The target is the bacterial Stage 0 sporulation protein A homolog.

Target sequence: MKKTILVIDDSPFVVNQIKEITAHTEYEVIGHAKTGEAGIEIFKELHPDIITLDIIMPGIDGMETAKEILNLDADANILMLSSLCDNGTLEEVKSIGLKYLLPKPIEAGLLLATFELLTKR

Starting binder sequence: SREERQRRLLRRHVRHSALKMPPEGQRAAERALEQGFTYEAYAEIKSEFDGDEPEFAAYLQKKLEEILAAAQ

The two are predicted to dock like this:
């Protein structure tokens, strides 16, 4: 059984990149949302194993989106993505109860390794 | 608050992109921030961009210069 991914990111380039990286792996992108609000609704519908979540989006930002998803499911596996991976951003991610923040452009090996850490059973 | 977080996100991300711009772009970014450039405007510019991250700085510079020119 493949582990499922919901991508919450307003960039179709990022969605395609993640699909390409995961094409021959145990992971599968099963949904995509361009906003945090839509992403929350799709999360409720699909119950994904992993969520990749962009920080900057129109409307509610990724930090707020992550908090709402964790309110719905405290065990949700959320990987934050950002063009800016500085200590201040990482501290904000940690402050809402998350552990993982990866930079853009996405590096395939690091993405897959982080997915493995997120889904450890 | 949301407003405080989004203003921090805005400043950090704009300044990060500006480091990839020539000096005139860096000055445009700082002027735009001083003149009230918003998180929502930035997020919309980002959402319109169709490309990889390395090309975004040039796109953002063009948009910031257009905004500054319109304000003159």

Every structure and binding outcome here is predicted from a modelled interface, not measured.

## Mutant 1

Problem: How does the starting binder, our first template, respond to H to L at position 16, K to N at position 46 and P to W at position 54?

Solution: It ranks lower, so the template stays. Binder K46 forms salt bridges with target D10 and D54 and a hydrogen bond to the I56 backbone. The shorter, neutral N46 keeps only packing against I56, a likely source of the loss. Binder L16 also gives up a hydrogen bond to the target's S83 backbone, and W54 finds no lasting partner.

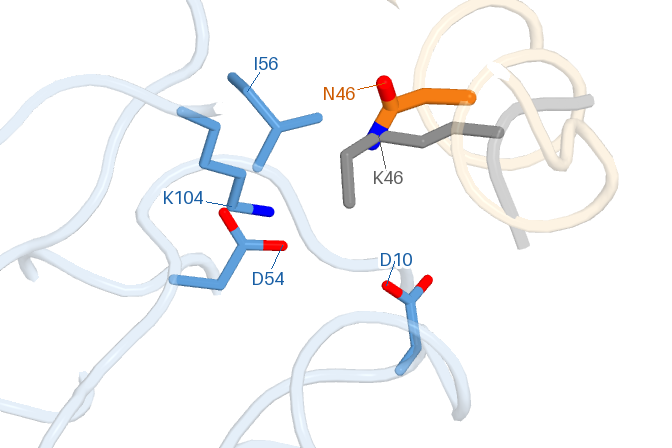
K to N at position 46, with the old side chain gray, the new one orange, and target D10, D54, I56 and K104 blue. In every panel, a dashed line is a polar contact in that particular model; some don't hold up in repeat predictions, and the text doesn't count them.

## Mutant 2

Problem: What follows from R to F at position 12, Y to F at position 39 and E to K at position 40?

Solution: Predicted affinity falls sharply, and the mutant is dropped. Phenylalanine can supply neither binder R12's salt bridges to target D86 and E92 nor the Y39 hydroxyl that presumably bonds to the target's M57 backbone. Either loss may matter, but the mutant cannot be placed reliably, so its contacts are unknown.

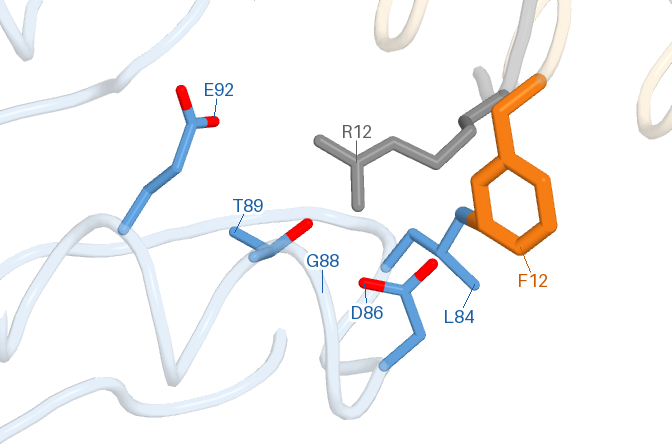
R to F at position 12, with target L84, D86 and E92.

## Mutant 3

Problem: What about R to K at position 12, H to I at position 13 and A to Y at position 43?

Solution: This ranks far lower, with no trustworthy arrangement on the target, and is discarded. Binder K12 keeps the charge that pairs with target D86 and E92, but I13 cannot reproduce histidine's hydrogen bond to target S82. Tyrosine may also be too large where binder A43 meets target P58.

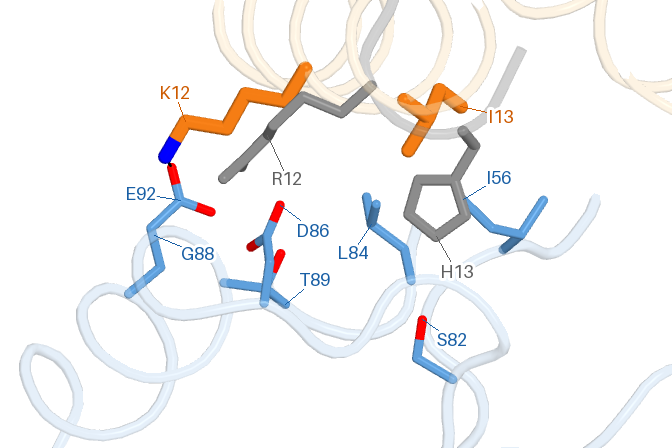
R to K at position 12 and H to I at position 13, with target I56, S82, D86 and E92.

## Mutant 4

Problem: How do R to G at position 2, R to L at position 5 and Y to I at position 39 fare?

Solution: They are predicted to be very harmful and are not kept. No dependable complex emerges. Plausibly the binder misses its arginines, since both pair with target E64 and R5 also with target D61. Isoleucine further lacks tyrosine's means of bonding to the target's M57 backbone.

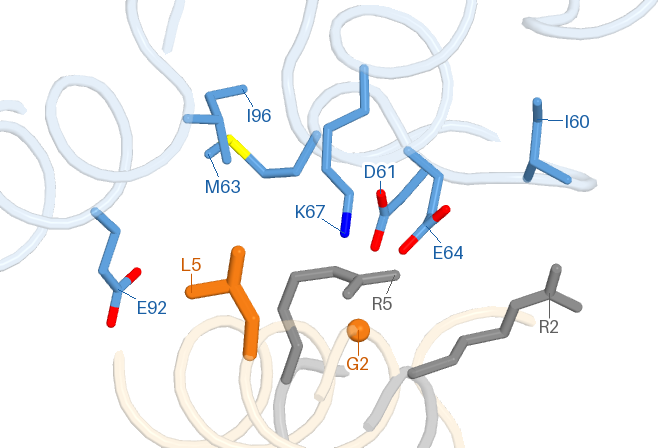
R to L at position 5 and R to G at position 2, with target D61, M63 and E64.

## Mutant 5

Problem: What happens with H to F at position 13, F to L at position 56 and E to R at position 65?

Solution: Predicted affinity rises, and this becomes the template. Binder F13 gives up histidine's hydrogen bond to target S82 but adds I55 to its packing against I56 and L84. A nonpolar ring seems to suit this hydrophobic patch. The other replacements make no stable target contact, though an indirect contribution remains possible.

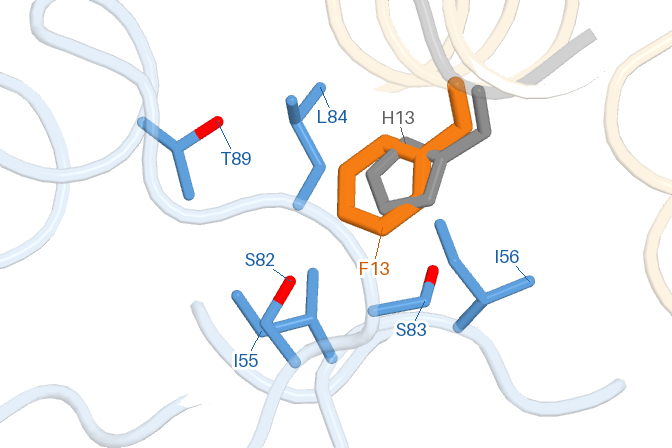
H to F at position 13, with target I55, I56, S82 and L84.

## Mutant 6

Problem: Where does a mutant with F to V at position 13, A to F at position 43 and K to L at position 46 rank?

Solution: Far lower, leaving the template unchanged. Its placement is uncertain, so only the old contacts offer clues. Valine may underfill the hydrophobic patch, phenylalanine may crowd target M57 and P58, and leucine cannot form salt bridges with target D10 and D54.

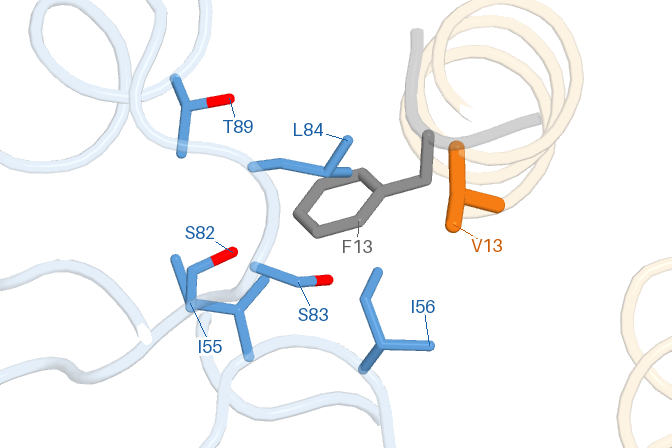
F to V at position 13, with target I55, I56 and L84.

## Mutant 7

Problem: What is the effect of R to Y at position 2, Q to R at position 6 and L to W at position 9?

Solution: The modelled interface deteriorates greatly, and the template stands. Binder W9 extends to target I56, M63 and E92, but Y2 loses the salt bridge to target E64. Target D61 also loses its hydrogen bond from position 6 and packing from positions 5 and 9. Added bulk apparently cannot compensate.

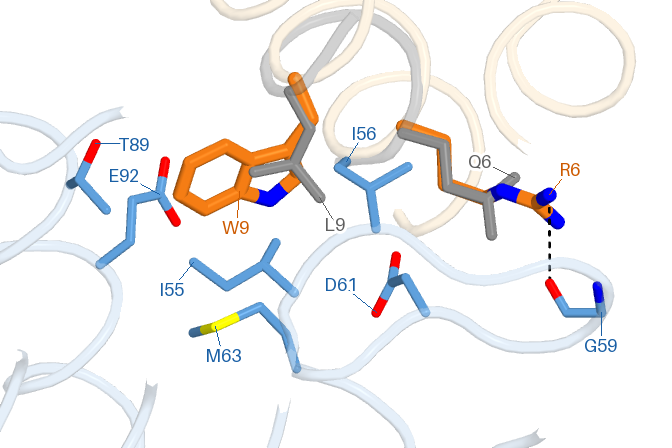
L to W at position 9 and Q to R at position 6, with target I55, G59, D61 and M63.

## Mutant 8

Problem: What comes of R to M at position 2, R to Y at position 12 and E to S at position 40?

Solution: The mutant is predicted to bind much worse and is set aside. Binder M2 and Y12 still touch the target, but the salt bridges to its E64 and E92 disappear. Binder S40 loses glutamate's hold on target P58 and the G59 backbone. Packing seems a poor substitute for these polar links.

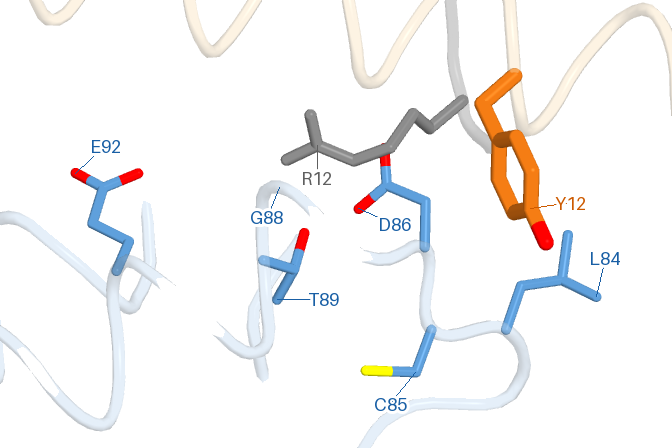
R to Y at position 12, with target L84, D86 and E92.

## Mutant 9

Problem: How does the template take F to L at position 37 and E to R at position 44?

Solution: The modelled interface improves, and both replacements carry forward. Binder R44 rests against target P58, where glutamate has no lasting contact, and its charge may suit this acidic surface. Binder L37 stays off the interface. Elsewhere, binder R12 gains packing with target T89, and binder E53 with target P105.

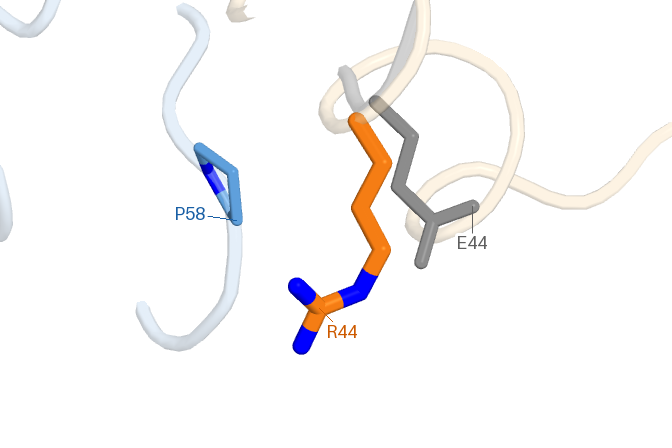
E to R at position 44, with target P58.

## Mutant 10

Problem: What do R to E at position 2, R to D at position 5 and F to I at position 13 do?

Solution: Predicted affinity falls steeply, so none is kept. Binder E2 now faces the like charge of target E64, and D5 loses the salt bridges to target D61 and E64. Charge reversal is a likely cause, although binder I13 also loses touch with target I55.

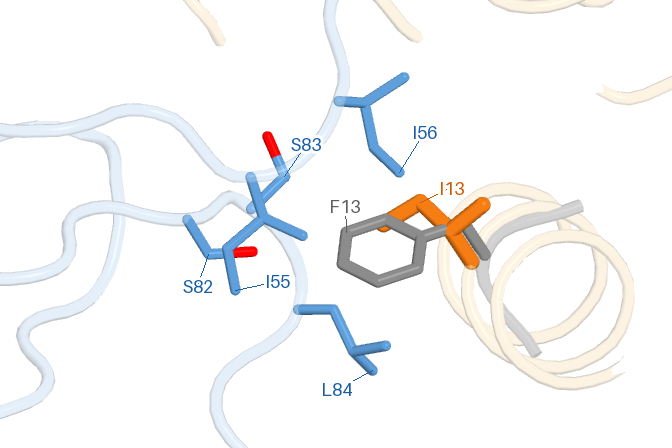
F to I at position 13, with target I55, I56, S83 and L84.

## Mutant 11

Problem: How do R to H at position 5 and E to Q at position 53 compare with the template?

Solution: The pair ranks lower and is dropped. Binder H5 hydrogen-bonds to target E92 but forfeits the salt bridges to D61 and E64, while binder R8 loses its own to E92. These lost charge pairs probably matter, though binder Q53 also leaves target S83.

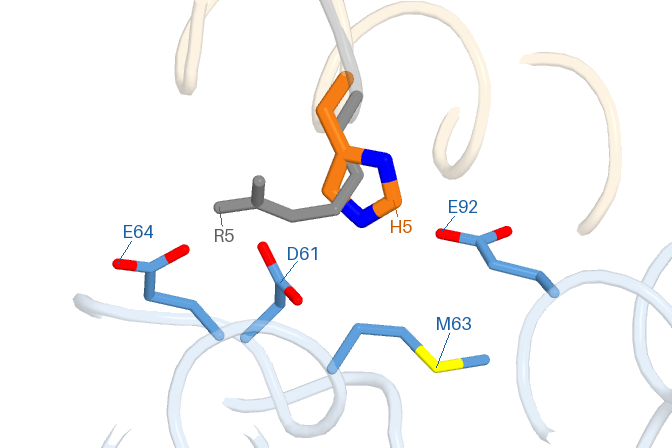
R to H at position 5, with target D61, M63, E64 and E92.

## Mutant 12

Problem: What results from L to R at position 9, R to A at position 12 and E to L at position 40?

Solution: The set is predicted to be very harmful and is rejected. No reliable binding geometry is found. Arginine may fit poorly against target I55, alanine cannot maintain the polar links to target D86, T89 and E92, and leucine's side chain cannot hydrogen-bond to target G59.

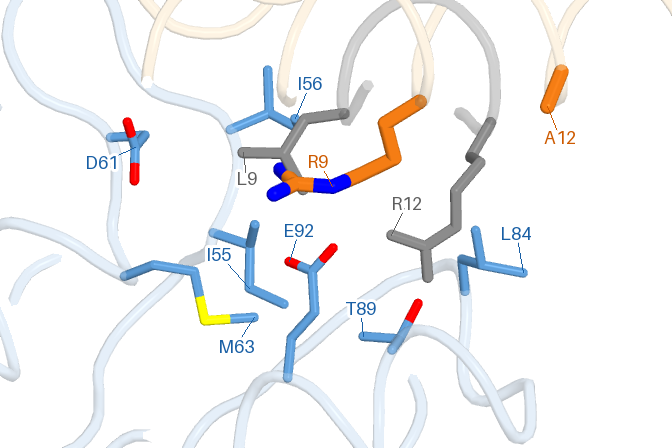
L to R at position 9 and R to A at position 12, overlaid on the template's pose, with target I55, D61, T89 and E92.

## Mutant 13

Problem: What about F to H at position 13, D to E at position 50 and E to P at position 53?

Solution: The mutant ranks far below the template, which stays. Restoring binder H13 loses target I55, consistent with phenylalanine fitting better. Binder P53 also abandons target S83, K104 and P105 for the target's own F13, so the cost may be shared. Binder E50 only grazes the target.

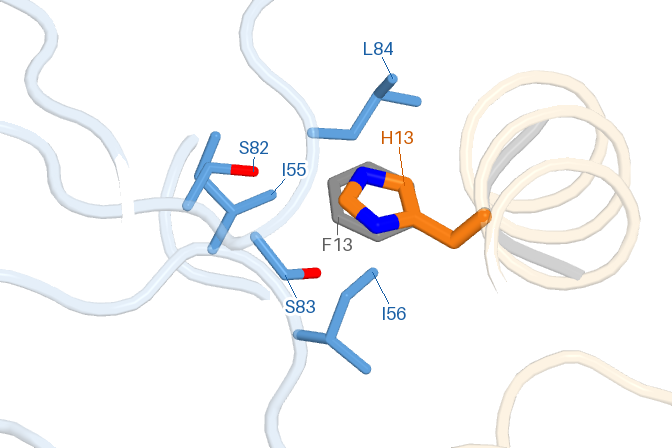
F to H at position 13, with target I55, I56 and L84.

## Mutant 14

Problem: How do F to Q at position 13, L to F at position 56 and Y to F at position 59 fare?

Solution: Predicted binding is much worse, and the template remains. Binder Q13 hydrogen-bonds to target S82 and S83 but stops packing against I55 and L84, suggesting that this site favors nonpolar coverage. Neither of the other replacements steadily contacts the target.

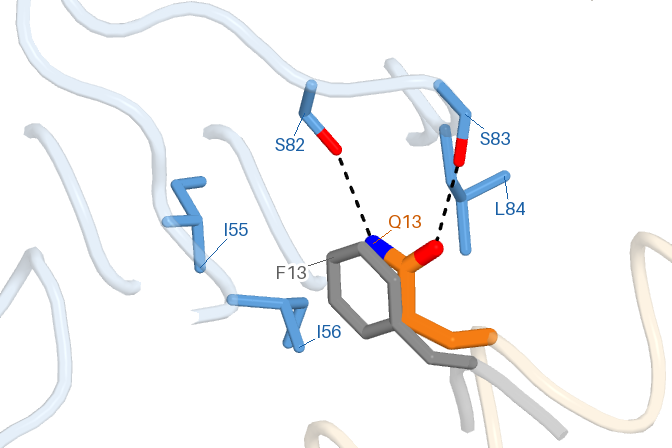
F to Q at position 13, with target I55, S82, S83 and L84.

## Mutant 15

Problem: What follows from R to M at position 2, H to F at position 16 and S to R at position 47?

Solution: The modelled interface deteriorates severely, and the mutant is discarded. Binder M2 loses the salt bridge to target E64, F16 loses the hydrogen bond to target S83, and R12 no longer pairs with target D86. These losses may explain the result, since binder R47 keeps serine's target partners, D10 and P58.

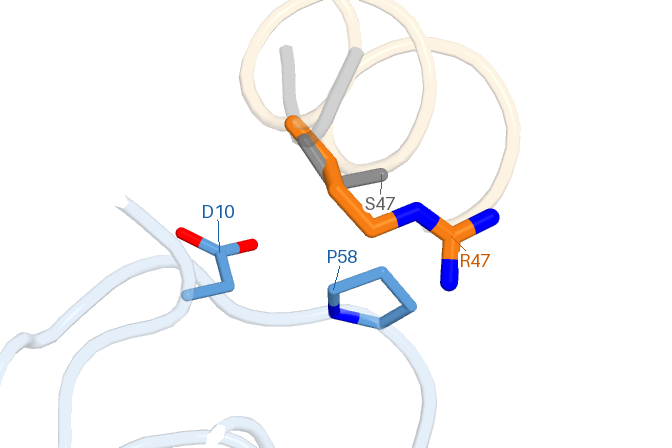
S to R at position 47, with target D10 and P58.

## Mutant 16

Problem: What happens with S to E at position 17, F to Y at position 49 and Y to F at position 59?

Solution: This mutant ranks higher and becomes the template. Binder E17 and Y49 only brush target S83 and S11, respectively, and binder F59 has no stable contact. Binder R12 gains packing against target L84, but the contacts do not clearly explain the improvement.

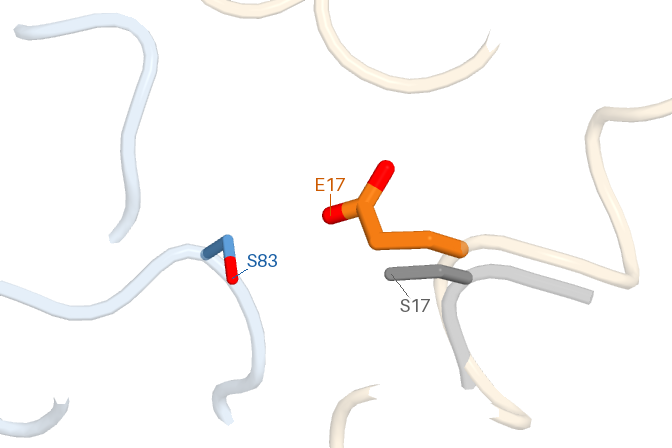
S to E at position 17, with target S83.

## Mutant 17

Problem: What is the effect of E to K at position 40 and R to L at position 44?

Solution: Predicted affinity falls a long way, so neither is adopted. Both positions lose contact with target P58, and the target's G59 backbone loses hydrogen bonds from binder E40 and Q6. The grip on this target loop appears to matter.

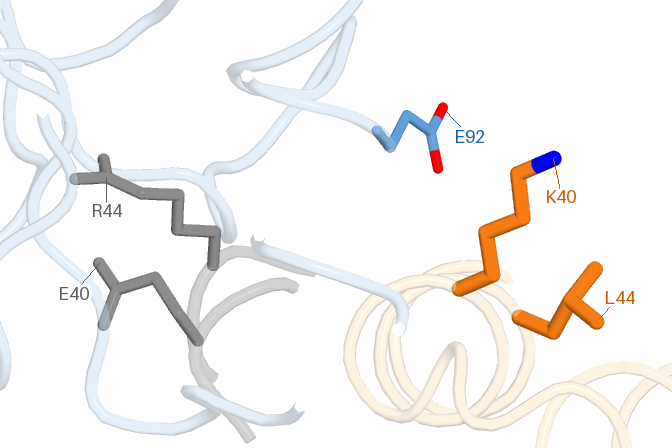
E to K at position 40 and R to L at position 44, with the old binder overlaid on the new pose and target E92 drawn.

## Mutant 18

Problem: Where do F to Y at position 13, Y to K at position 39 and E to Q at position 53 leave the design?

Solution: It ranks far lower and is not retained. Without a credible placement, the cause is uncertain. Binder Y13 may push a hydroxyl into the hydrophobic patch, while K39 removes the ring that lies against target I56 and D61.

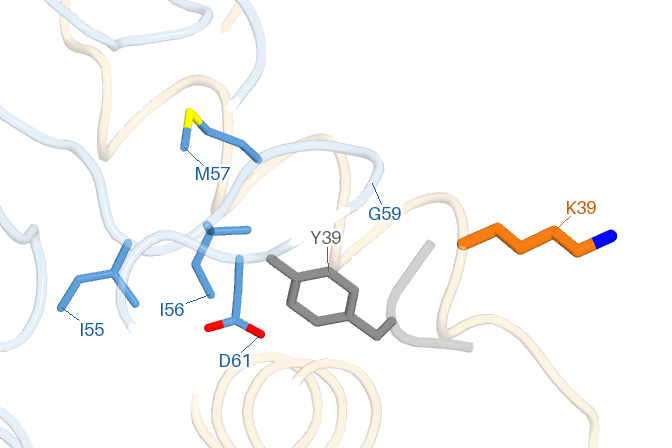
Y to K at position 39, overlaid on the template's pose, with target I56, M57 and D61.

## What the target wants

Mutant 16, which inherits the replacements of mutants 5 and 9, is the best design. It ranks far higher than the start, and its interface is confidently predicted.

Final binder sequence: SREERQRRLLRRFVRHEALKMPPEGQRAAERALEQGLTYEAYARIKSEYDGDEPELAAFLQKKLREILAAAQ

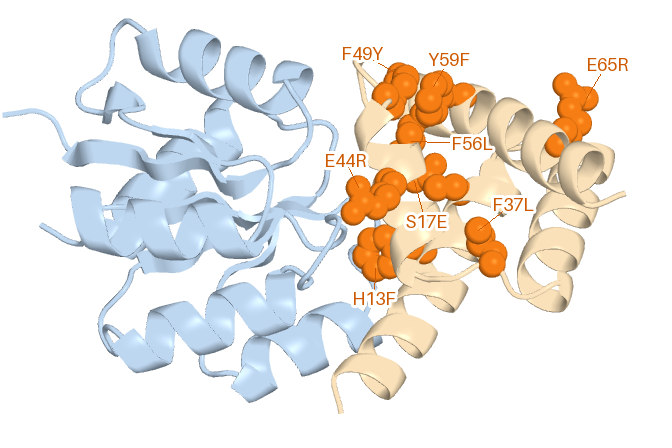
The final complex, with the target pale blue, the binder pale orange and side chains that differ from the start as orange spheres.

The predictions favor a hydrophobic center: binder F13 against target I55, I56 and L84, supported by binder L9, Y39 and Y42. Around it, they favor long, positive side chains facing the target's acids. Binder R2 and R5 serve target E64, with R5 also reaching D61. Binder R8 and R12 serve target E92 and D86, and binder K46 serves target D10 and D54.

Hydrogen bonds to the target backbone come from binder Q6, H16, Y39 and E40, while a small A43 and a long R44 lie against target P58.

Because every mutant combines replacements, individual effects remain inferences. Even so, the predictions argue against neutralizing or reversing the salt-bridging residues, putting smaller or more polar side chains at position 13, placing a large ring at position 43, or trading the outer polar links for bulk.